Target, a DUF1566 domain-containing protein from Bacteroidota (possibly just one domain of it): MKILLAAGIALASLIQPSRPVFPGCEAITKLTNQYKLQDGSLKGEQSFTLNTLFYDTIAYFECPVLIEGAVHAFVTGPENGSEVYWAEQVMGAGLQKEEALQLFSSLSESYRKCYPDATSEMDLTPESQDDLDIWAKWAFTEADGTYCDLWLYADFDAMFEDMLQDPESKATFFQVVLIIGRE
Starting binder, a 69-residue minibinder: MTEEQRQVIIEAAEQMREIRDTYFALRNSRDREFVQLLKDRMKAVLNKVKDAVKSPGHAEVLDEHIDRL

Backbone model:
């Protein structure tokens, strides 16, 4: 997860959408249904792996399905087999905080049309935040445990890489991502 | 940026990876003192980085991360 997001930041610093674009709800539903198949169809070429101290290695794969408005698409899972842990559609990357908030707000309006019962966690001063990299999210979980979330995301590894690449940068490592996964 | 500042940032990135991996593994642990120790260590690392960076944008985001921990 973290290394891929850092690489995504480097790419996104060259490309920024001129206006927010969000796919129709049918496209998101189609992607979610494809995710549920767990048939390997979302697992493209393996990109890199994330090793953790206490968990199995997480491999990142290019995702051949790129929804409208997304600049990158990935899935994660074990190195072998057809299982996917979660799918990511990066809706914007290489953003300053203000740009990311504007994109997140705009996409949130469209996201809520697809998921009117979604819940929000807009916590910029959190005492109860468990995920250090997620600054805000909209979340919806289907009855079968499949979720589709919209995240405002600021990865620590991407922050450090931005500092090293451009120490006078305006801190362009925020992302807005659509995440599909299973509880 | 000086070589000394660059080295501070590189070391901080390595330390943060190790601490964050441990934190994610143990964040729901009942040992709340140890979880808080991990948060305090992350704050210390980020404060050291803040002393090394000059960009207002980086400093602002570092402050926000520290406040969220």
């Amino acid at each position: 997860m973290k290394i891929l997001l850092a690489a995504g930041i480097a790419l996104a610093s060259l490309i920024q959408p001129s206006r927010p674009v969000f796919p129709g709800c049918e496209a998101i539903t189609k992607l979610t249904n494809q995710y549920k198949l767990q048939d390997g169809s979302l697992k493209g070429e393996q990109s890199f792996t994330l090793n953790t101290l206490f968990y199995d290695t997480i491999a990142y794969f290019e995702c051949p399905v790129l929804i409208e408005g997304a600049v990158h698409a990935f899935v994660t899972g074990p190195e072998n087999g057809s299982e996917v842990y979660w799918a990511e559609q990066v809706m914007g990357a290489g953003l300053q905080k203000e740009e990311a908030l504007q994109l997140f707000s705009s996409l949130s309006e469209s996201y809520r049309k697809c998921y009117p019962d979604a819940t929000s966690e807009m916590d910029l001063t959190p005492e109860s935040q468990d995920d250090l990299d997620i600054w805000a999210k909209w979340a919806f979980t289907e009855a079968d445990g499949t979720y589709c979330d919209l995240w405002l995301y600021a990865d620590f590894d991407a922050m450090f890489e931005d500092m090293l690449q451009d120490p006078e940068s305006k801190a362009t490592f925020f992302q807005v991502v659509l995440i599909i996964g299973r509880e | 940026m000086t070589e000394e500042q660059r080295q501070v940032i590189i070391e901080a990135a390595e330390q943060m990876r190790e601490i964050r991996d441990t934190y994610f593994a143990l964040r729901n642990s009942r040992d709340r003192e140890f979880v808080q120790l991990l948060k305090d260590r992350m704050k210390a690392v980020l404060n050291k980085v803040k002393d090394a960076v000059k960009s207002p944008g980086h400093a602002e985001v570092l402050d926000e991360h520290i406040d969220r921990l």

Every structure and every outcome below was predicted by a model; nothing was measured in the laboratory.

The target offered a greasy patch on its helices, built from F156, M159, F160, M163 and L164, with W135 beside it. Around the patch lay acidic residues, including D130, D131, D133, D157 and D162, and a lone basic one, K97. Nearby were F54 and Y55. The binder was a three-helix bundle. Its helix 1 laid I9, A12, A13 and M16 along the greasy patch, and helix 3 added L62 and H65. Charged binder residues worked the rim: R17, R20 and R27 paired with target aspartates, and E64 paired with K97.

## Step 1: R68I

Binding with R68I was predicted to worsen, so the starting design remained the running best. Binder residue R68 sat near the end of helix 3, where it packed against the target's P126 and W135 and its side chain hydrogen-bonded to the backbone of I134. I68 gave no reliable pose. Isoleucine cannot form that hydrogen bond, which may be part of the cost.

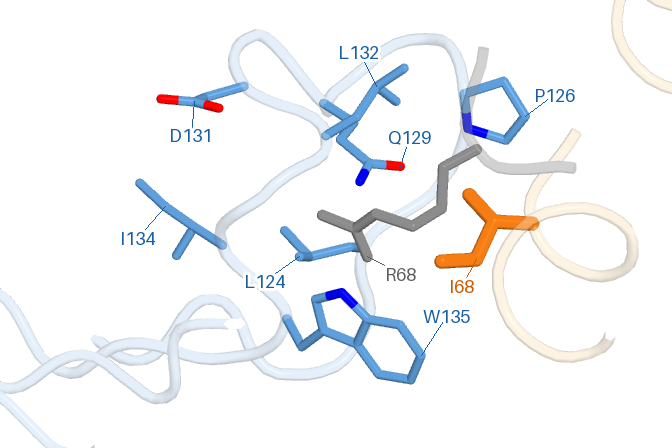
R68I, with the old side chain in gray, the new one in orange and target residues including P126, I134 and W135 in blue. These views use one predicted model apiece and draw its polar contacts as dashes; the discussion ignores those that don't recur across predictions.

## Step 2: I9A/V61Y

According to the prediction, the I9A/V61Y variant bound the target far worse than the running best, which was kept. In helix 1, I9 had packed on the target's M163 and L164; in helix 3, V61 had packed on W135, F173 and F174. Neither new residue was placed with confidence. Alanine offers much less greasy surface than isoleucine, a possible factor, but the two mutations cannot be separated.

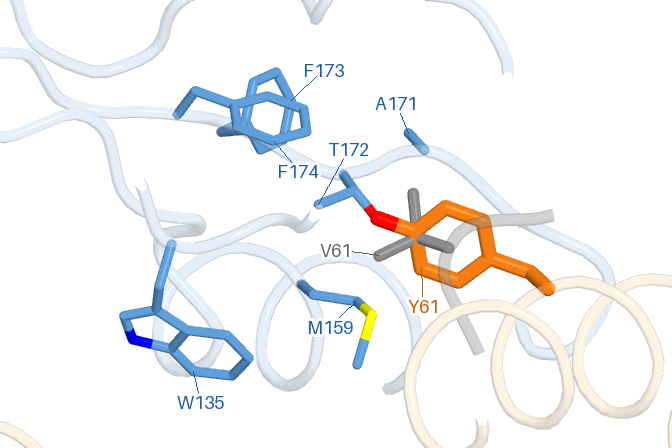
V61Y beside target residues W135, F173 and F174.

## Step 3: R20Y

After R20Y, the binder was predicted to hold on to the target more loosely than the running best did, and the mutation was dropped. R20, in helix 1, had formed salt bridges with the target's D133 and D155 and packed on F156, though it also sat near the like-charged K2. The pose of Y20 was uncertain. Tyrosine carries no charge to pair with the aspartates, a likely reason for the loss.

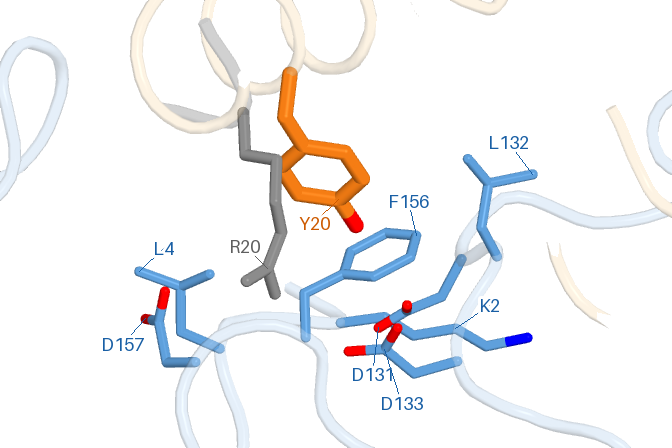
R20Y near target residues D133, F156 and D157.

## Step 4: H58K

Binding with H58K was predicted to improve, and K58 was carried forward in a new running best. At the start of helix 3, H58 had hydrogen-bonded to the target's D162 and packed on M163, P167, S169 and A171. K58 kept M163 and A171, formed a salt bridge with D162, and hydrogen-bonded to S169 and to the backbone of D166 and S169. Lysine's positive charge suits an aspartate, which may explain the gain.

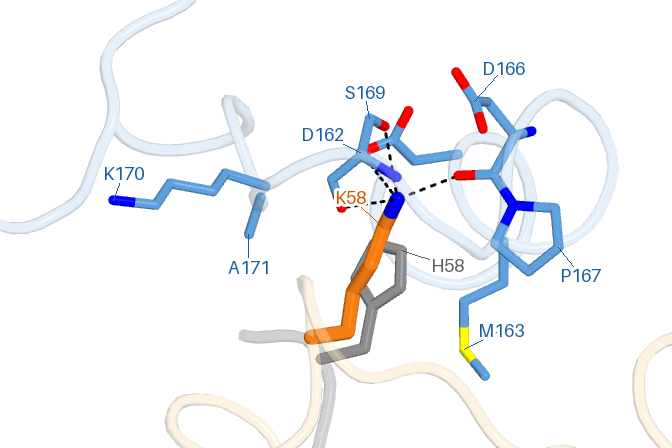
H58K among target residues D162, D166 and S169.

## Step 5: D21P/G57K

According to the prediction, the D21P/G57K variant bound the target worse than the running best, which stayed in place. In helix 1, D21 had packed on the target's L53; P21 packed on L50 instead. G57, at the start of helix 3, had shared a backbone-to-backbone hydrogen bond with A171, and K57 made only a marginal contact with E168. The whole pose shifted. Proline fits poorly within a helix, so it may have contributed, but the pair was tested only together.

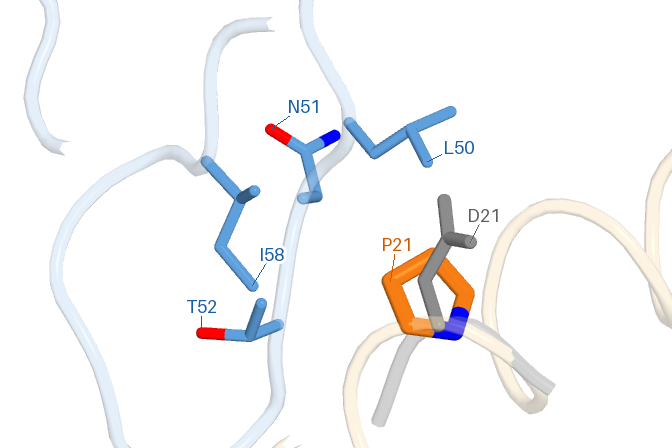
D21P near target residues L50, N51 and I58, with the old binder laid onto the new pose.

## Step 6: L69N

After L69N, the binder was predicted to hold on to the target more loosely than the running best did, so L69 was retained. This last residue, in the loop after helix 3, had packed on the target's L132. N69 found no lasting partner, and the binder settled into a different pose. Polar asparagine is a poor match for a greasy leucine, which may be why the contact was lost.

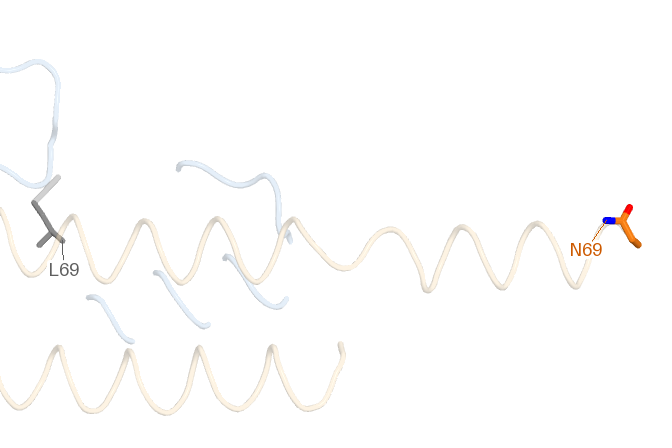
L69N, with the old binder laid onto the new pose and no target residue close enough to draw.

## Step 7: A25N/H65F

Binding with A25N/H65F was predicted to worsen by a wide margin, and the running best did not change. A25, in helix 1, had packed on the target's F54; N25 packed on L50, T52 and I58. In helix 3, H65 had packed on W135 and F156, whereas F65 met L164. The pose was different overall. Both side chains grew, and the added bulk may have forced the move, though neither can be singled out.

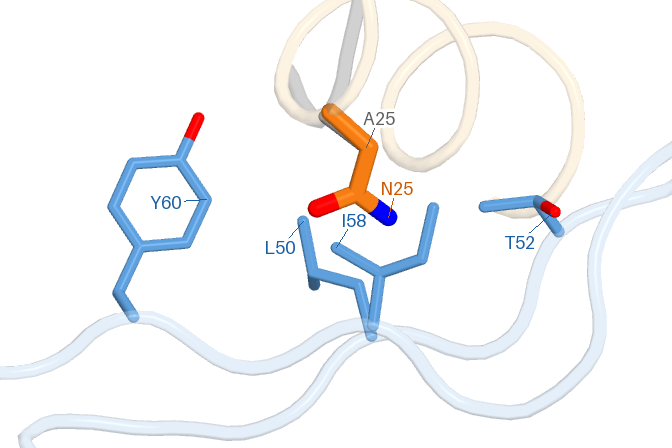
A25N near target residues L50, T52 and I58, with the old binder laid onto the new pose.

## Step 8: H65L

According to the prediction, the H65L variant bound the target worse than the running best, so H65 stayed. This time the helix 3 position was changed alone. L65 still packed on the target's W135 and F156 and even added M159, so the local contacts do not explain the result. Elsewhere, I9 lost M163, A25 lost F54 and L46 lost F156, which may have outweighed the gain.

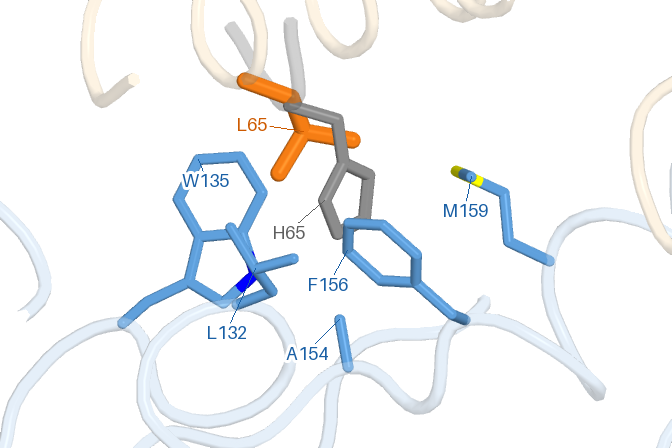
H65L among target residues W135, F156 and M159.

## Step 9: I10M

After I10M, the binder was predicted to hold on to the target about as tightly as the running best did; the mutation was not carried forward. I10, in helix 1, packed on the target's L164, and M10 did the same. Both side chains are greasy and of similar size, so a near-even result is plausible.

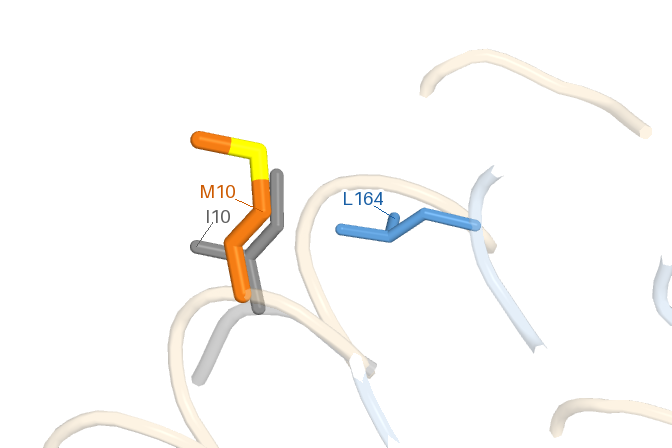
I10M beside target residue L164.

## Step 10: R6I

Binding with R6I was predicted to worsen greatly, and R6 was kept. Near the start of helix 1, R6 had packed on the target's L164. I6 had no trustworthy pose. Isoleucine should tolerate a leucine neighbor, so this one contact does not explain so large a loss.

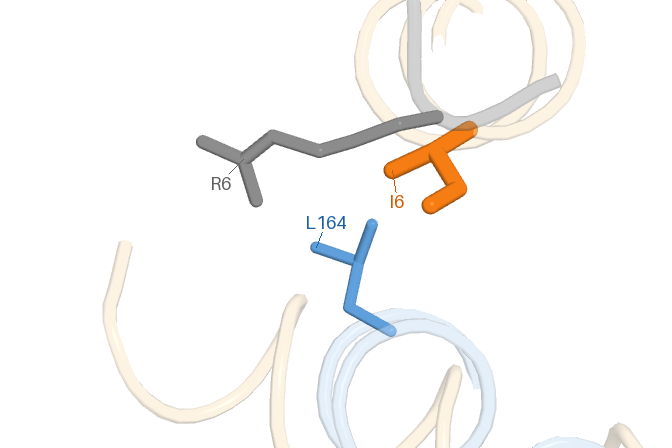
R6I near target residue L164, with the variant laid onto the earlier design's pose.

## Step 11: R17L/E64D

According to the prediction, the R17L/E64D variant bound the target far worse than the running best, which was left unchanged. R17, in helix 1, had no lasting target contact in the running best, while E64, in helix 3, formed a salt bridge with the target's K97 and packed on W135. Neither replacement was confidently placed. Aspartate keeps the negative charge but is shorter, so it may reach K97 less well; the share owed to R17L is unknown.

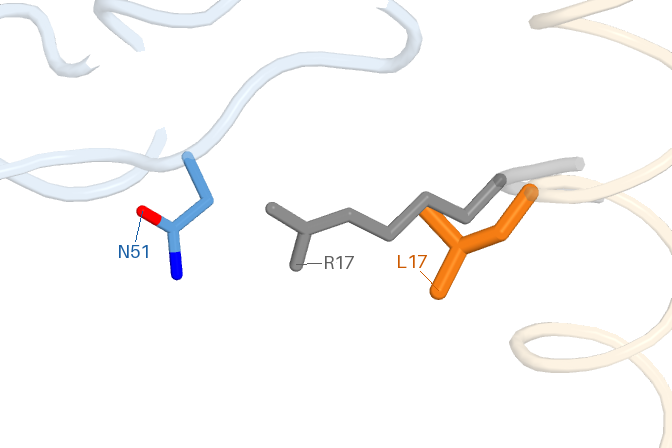
R17L near target residue N51, with the variant laid onto the earlier design's pose.

## Step 12: R27G/E64P

After R27G/E64P, the binder was predicted to hold on to the target far more loosely than the running best did, and both mutations were discarded. R27, at the end of helix 1, had packed on the target's D130; G27 only grazed Y147. P64 kept neither the salt bridge with K97 nor the packing on W135, and the pose changed. Proline cannot supply E64's charge, a likely part of the cost, but the pair leaves the blame shared.

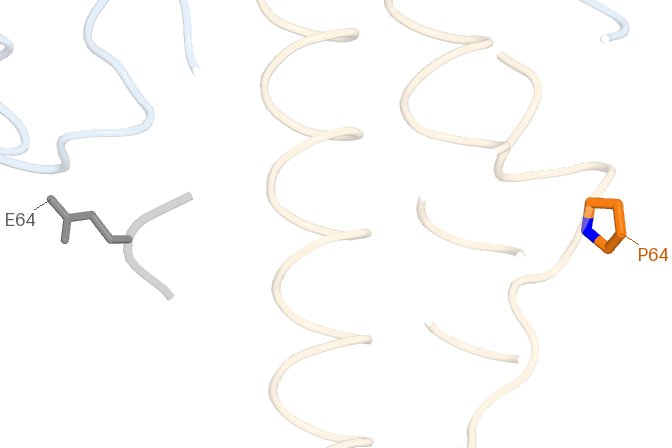
E64P, with the old binder laid onto the new pose and no target residue close enough to draw.

## Step 13: R27Y/K54G

Binding with R27Y/K54G was predicted to improve, and both mutations entered the new running best. R27 had packed on the target's D130, and K54, in the loop before helix 3, had only a marginal contact with P167. Neither Y27 nor G54 made a lasting contact. Elsewhere, M42 gained F156, V61 gained A171, and H65 gained a hydrogen bond to the backbone of L132, while R20 lost F156. The contacts at the mutated positions do not explain the gain, nor show which mutation mattered.

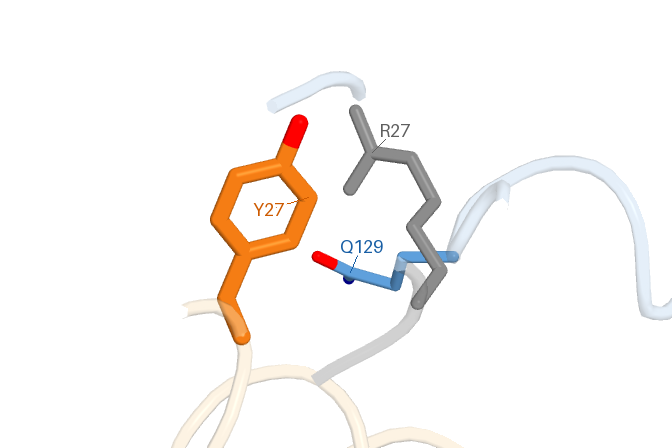
R27Y near target residue Q129, with the old binder laid onto the new pose.

## Step 14: I9V

According to the prediction, the I9V variant bound the target worse than the running best, so I9 remained. In helix 1, I9 had packed on the target's F160, M163 and L164; V9 kept F160 and L164 but lost M163. Valine is slightly smaller, and the thinner greasy contact may account for the drop.

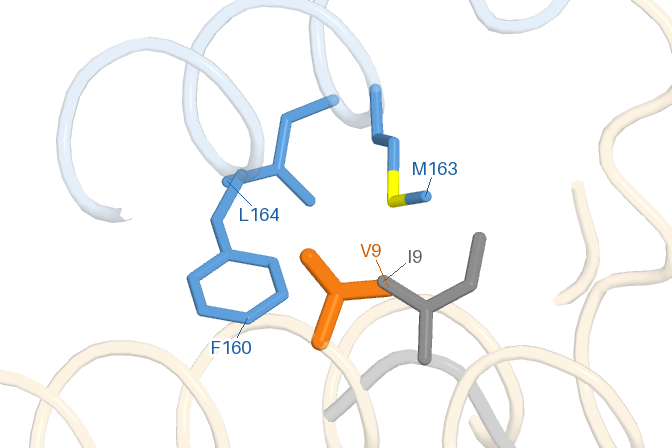
I9V among target residues F160, M163 and L164.

## Step 15: K58T

After K58T, the binder was predicted to hold on to the target more tightly than the running best did, and T58 replaced K58 in the new running best. K58 had a salt bridge with the target's D162 and hydrogen bonds around S169. T58 gave these up and packed on M163 and P167. The pose shifted: M16 gained F156, R20 gained Y153, and D21 gained a hydrogen bond to Y60. Threonine's smaller side chain may have allowed this closer fit, so the charge pairing at D162 was evidently not essential in the model.

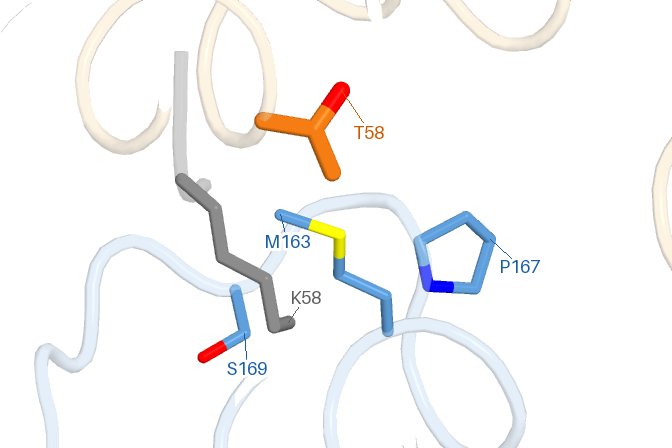
K58T near target residues M163, P167 and S169, with the old binder laid onto the new pose.

## What this target wants

The overall best was the design from the last step, carrying R27Y, K54G and H58T relative to the start, and predicted to bind far better than it did: MTEEQRQVIIEAAEQMREIRDTYFALYNSRDREFVQLLKDRMKAVLNKVKDAVGSPGTAEVLDEHIDRL

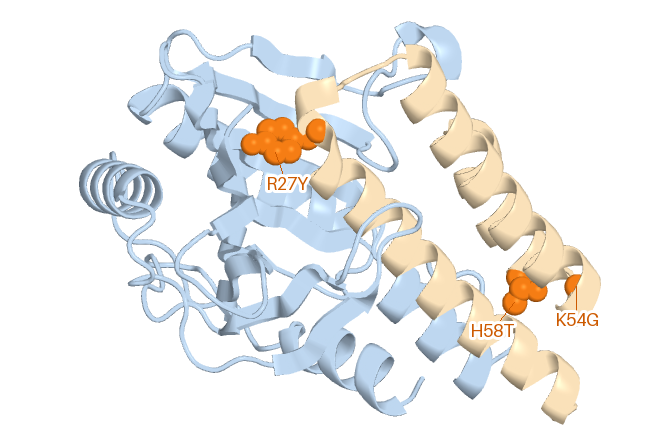
The whole final complex, with the target in pale blue, the binder in pale orange and the side chains that differ from the start as orange spheres.

The predictions favor a binder whose helix 1 presses greasy side chains onto F156, F160, M163 and L164. Position 9 wants isoleucine, since valine alone lost ground; position 10 accepts isoleucine or methionine. On helix 3, position 65 favors histidine over leucine against W135 and F156, and phenylalanine failed there only as part of a pair. Position 69 favors greasy leucine over polar asparagine.

Around the rim, arginine is favored at positions 6, 20 and 68 over the uncharged residues tried. Glutamate at 64 faces K97, and both replacements belonged to poor pairs, so keeping it is prudent rather than proven. At 58, lysine beat histidine and threonine beat lysine, so a compact side chain is favored over a charged one. Tyrosine at 27 and glycine at 54 helped together, with credit unassigned. Best avoided are proline within the helices and the loss of greasy surface at position 9, though the evidence on proline comes only from pairs.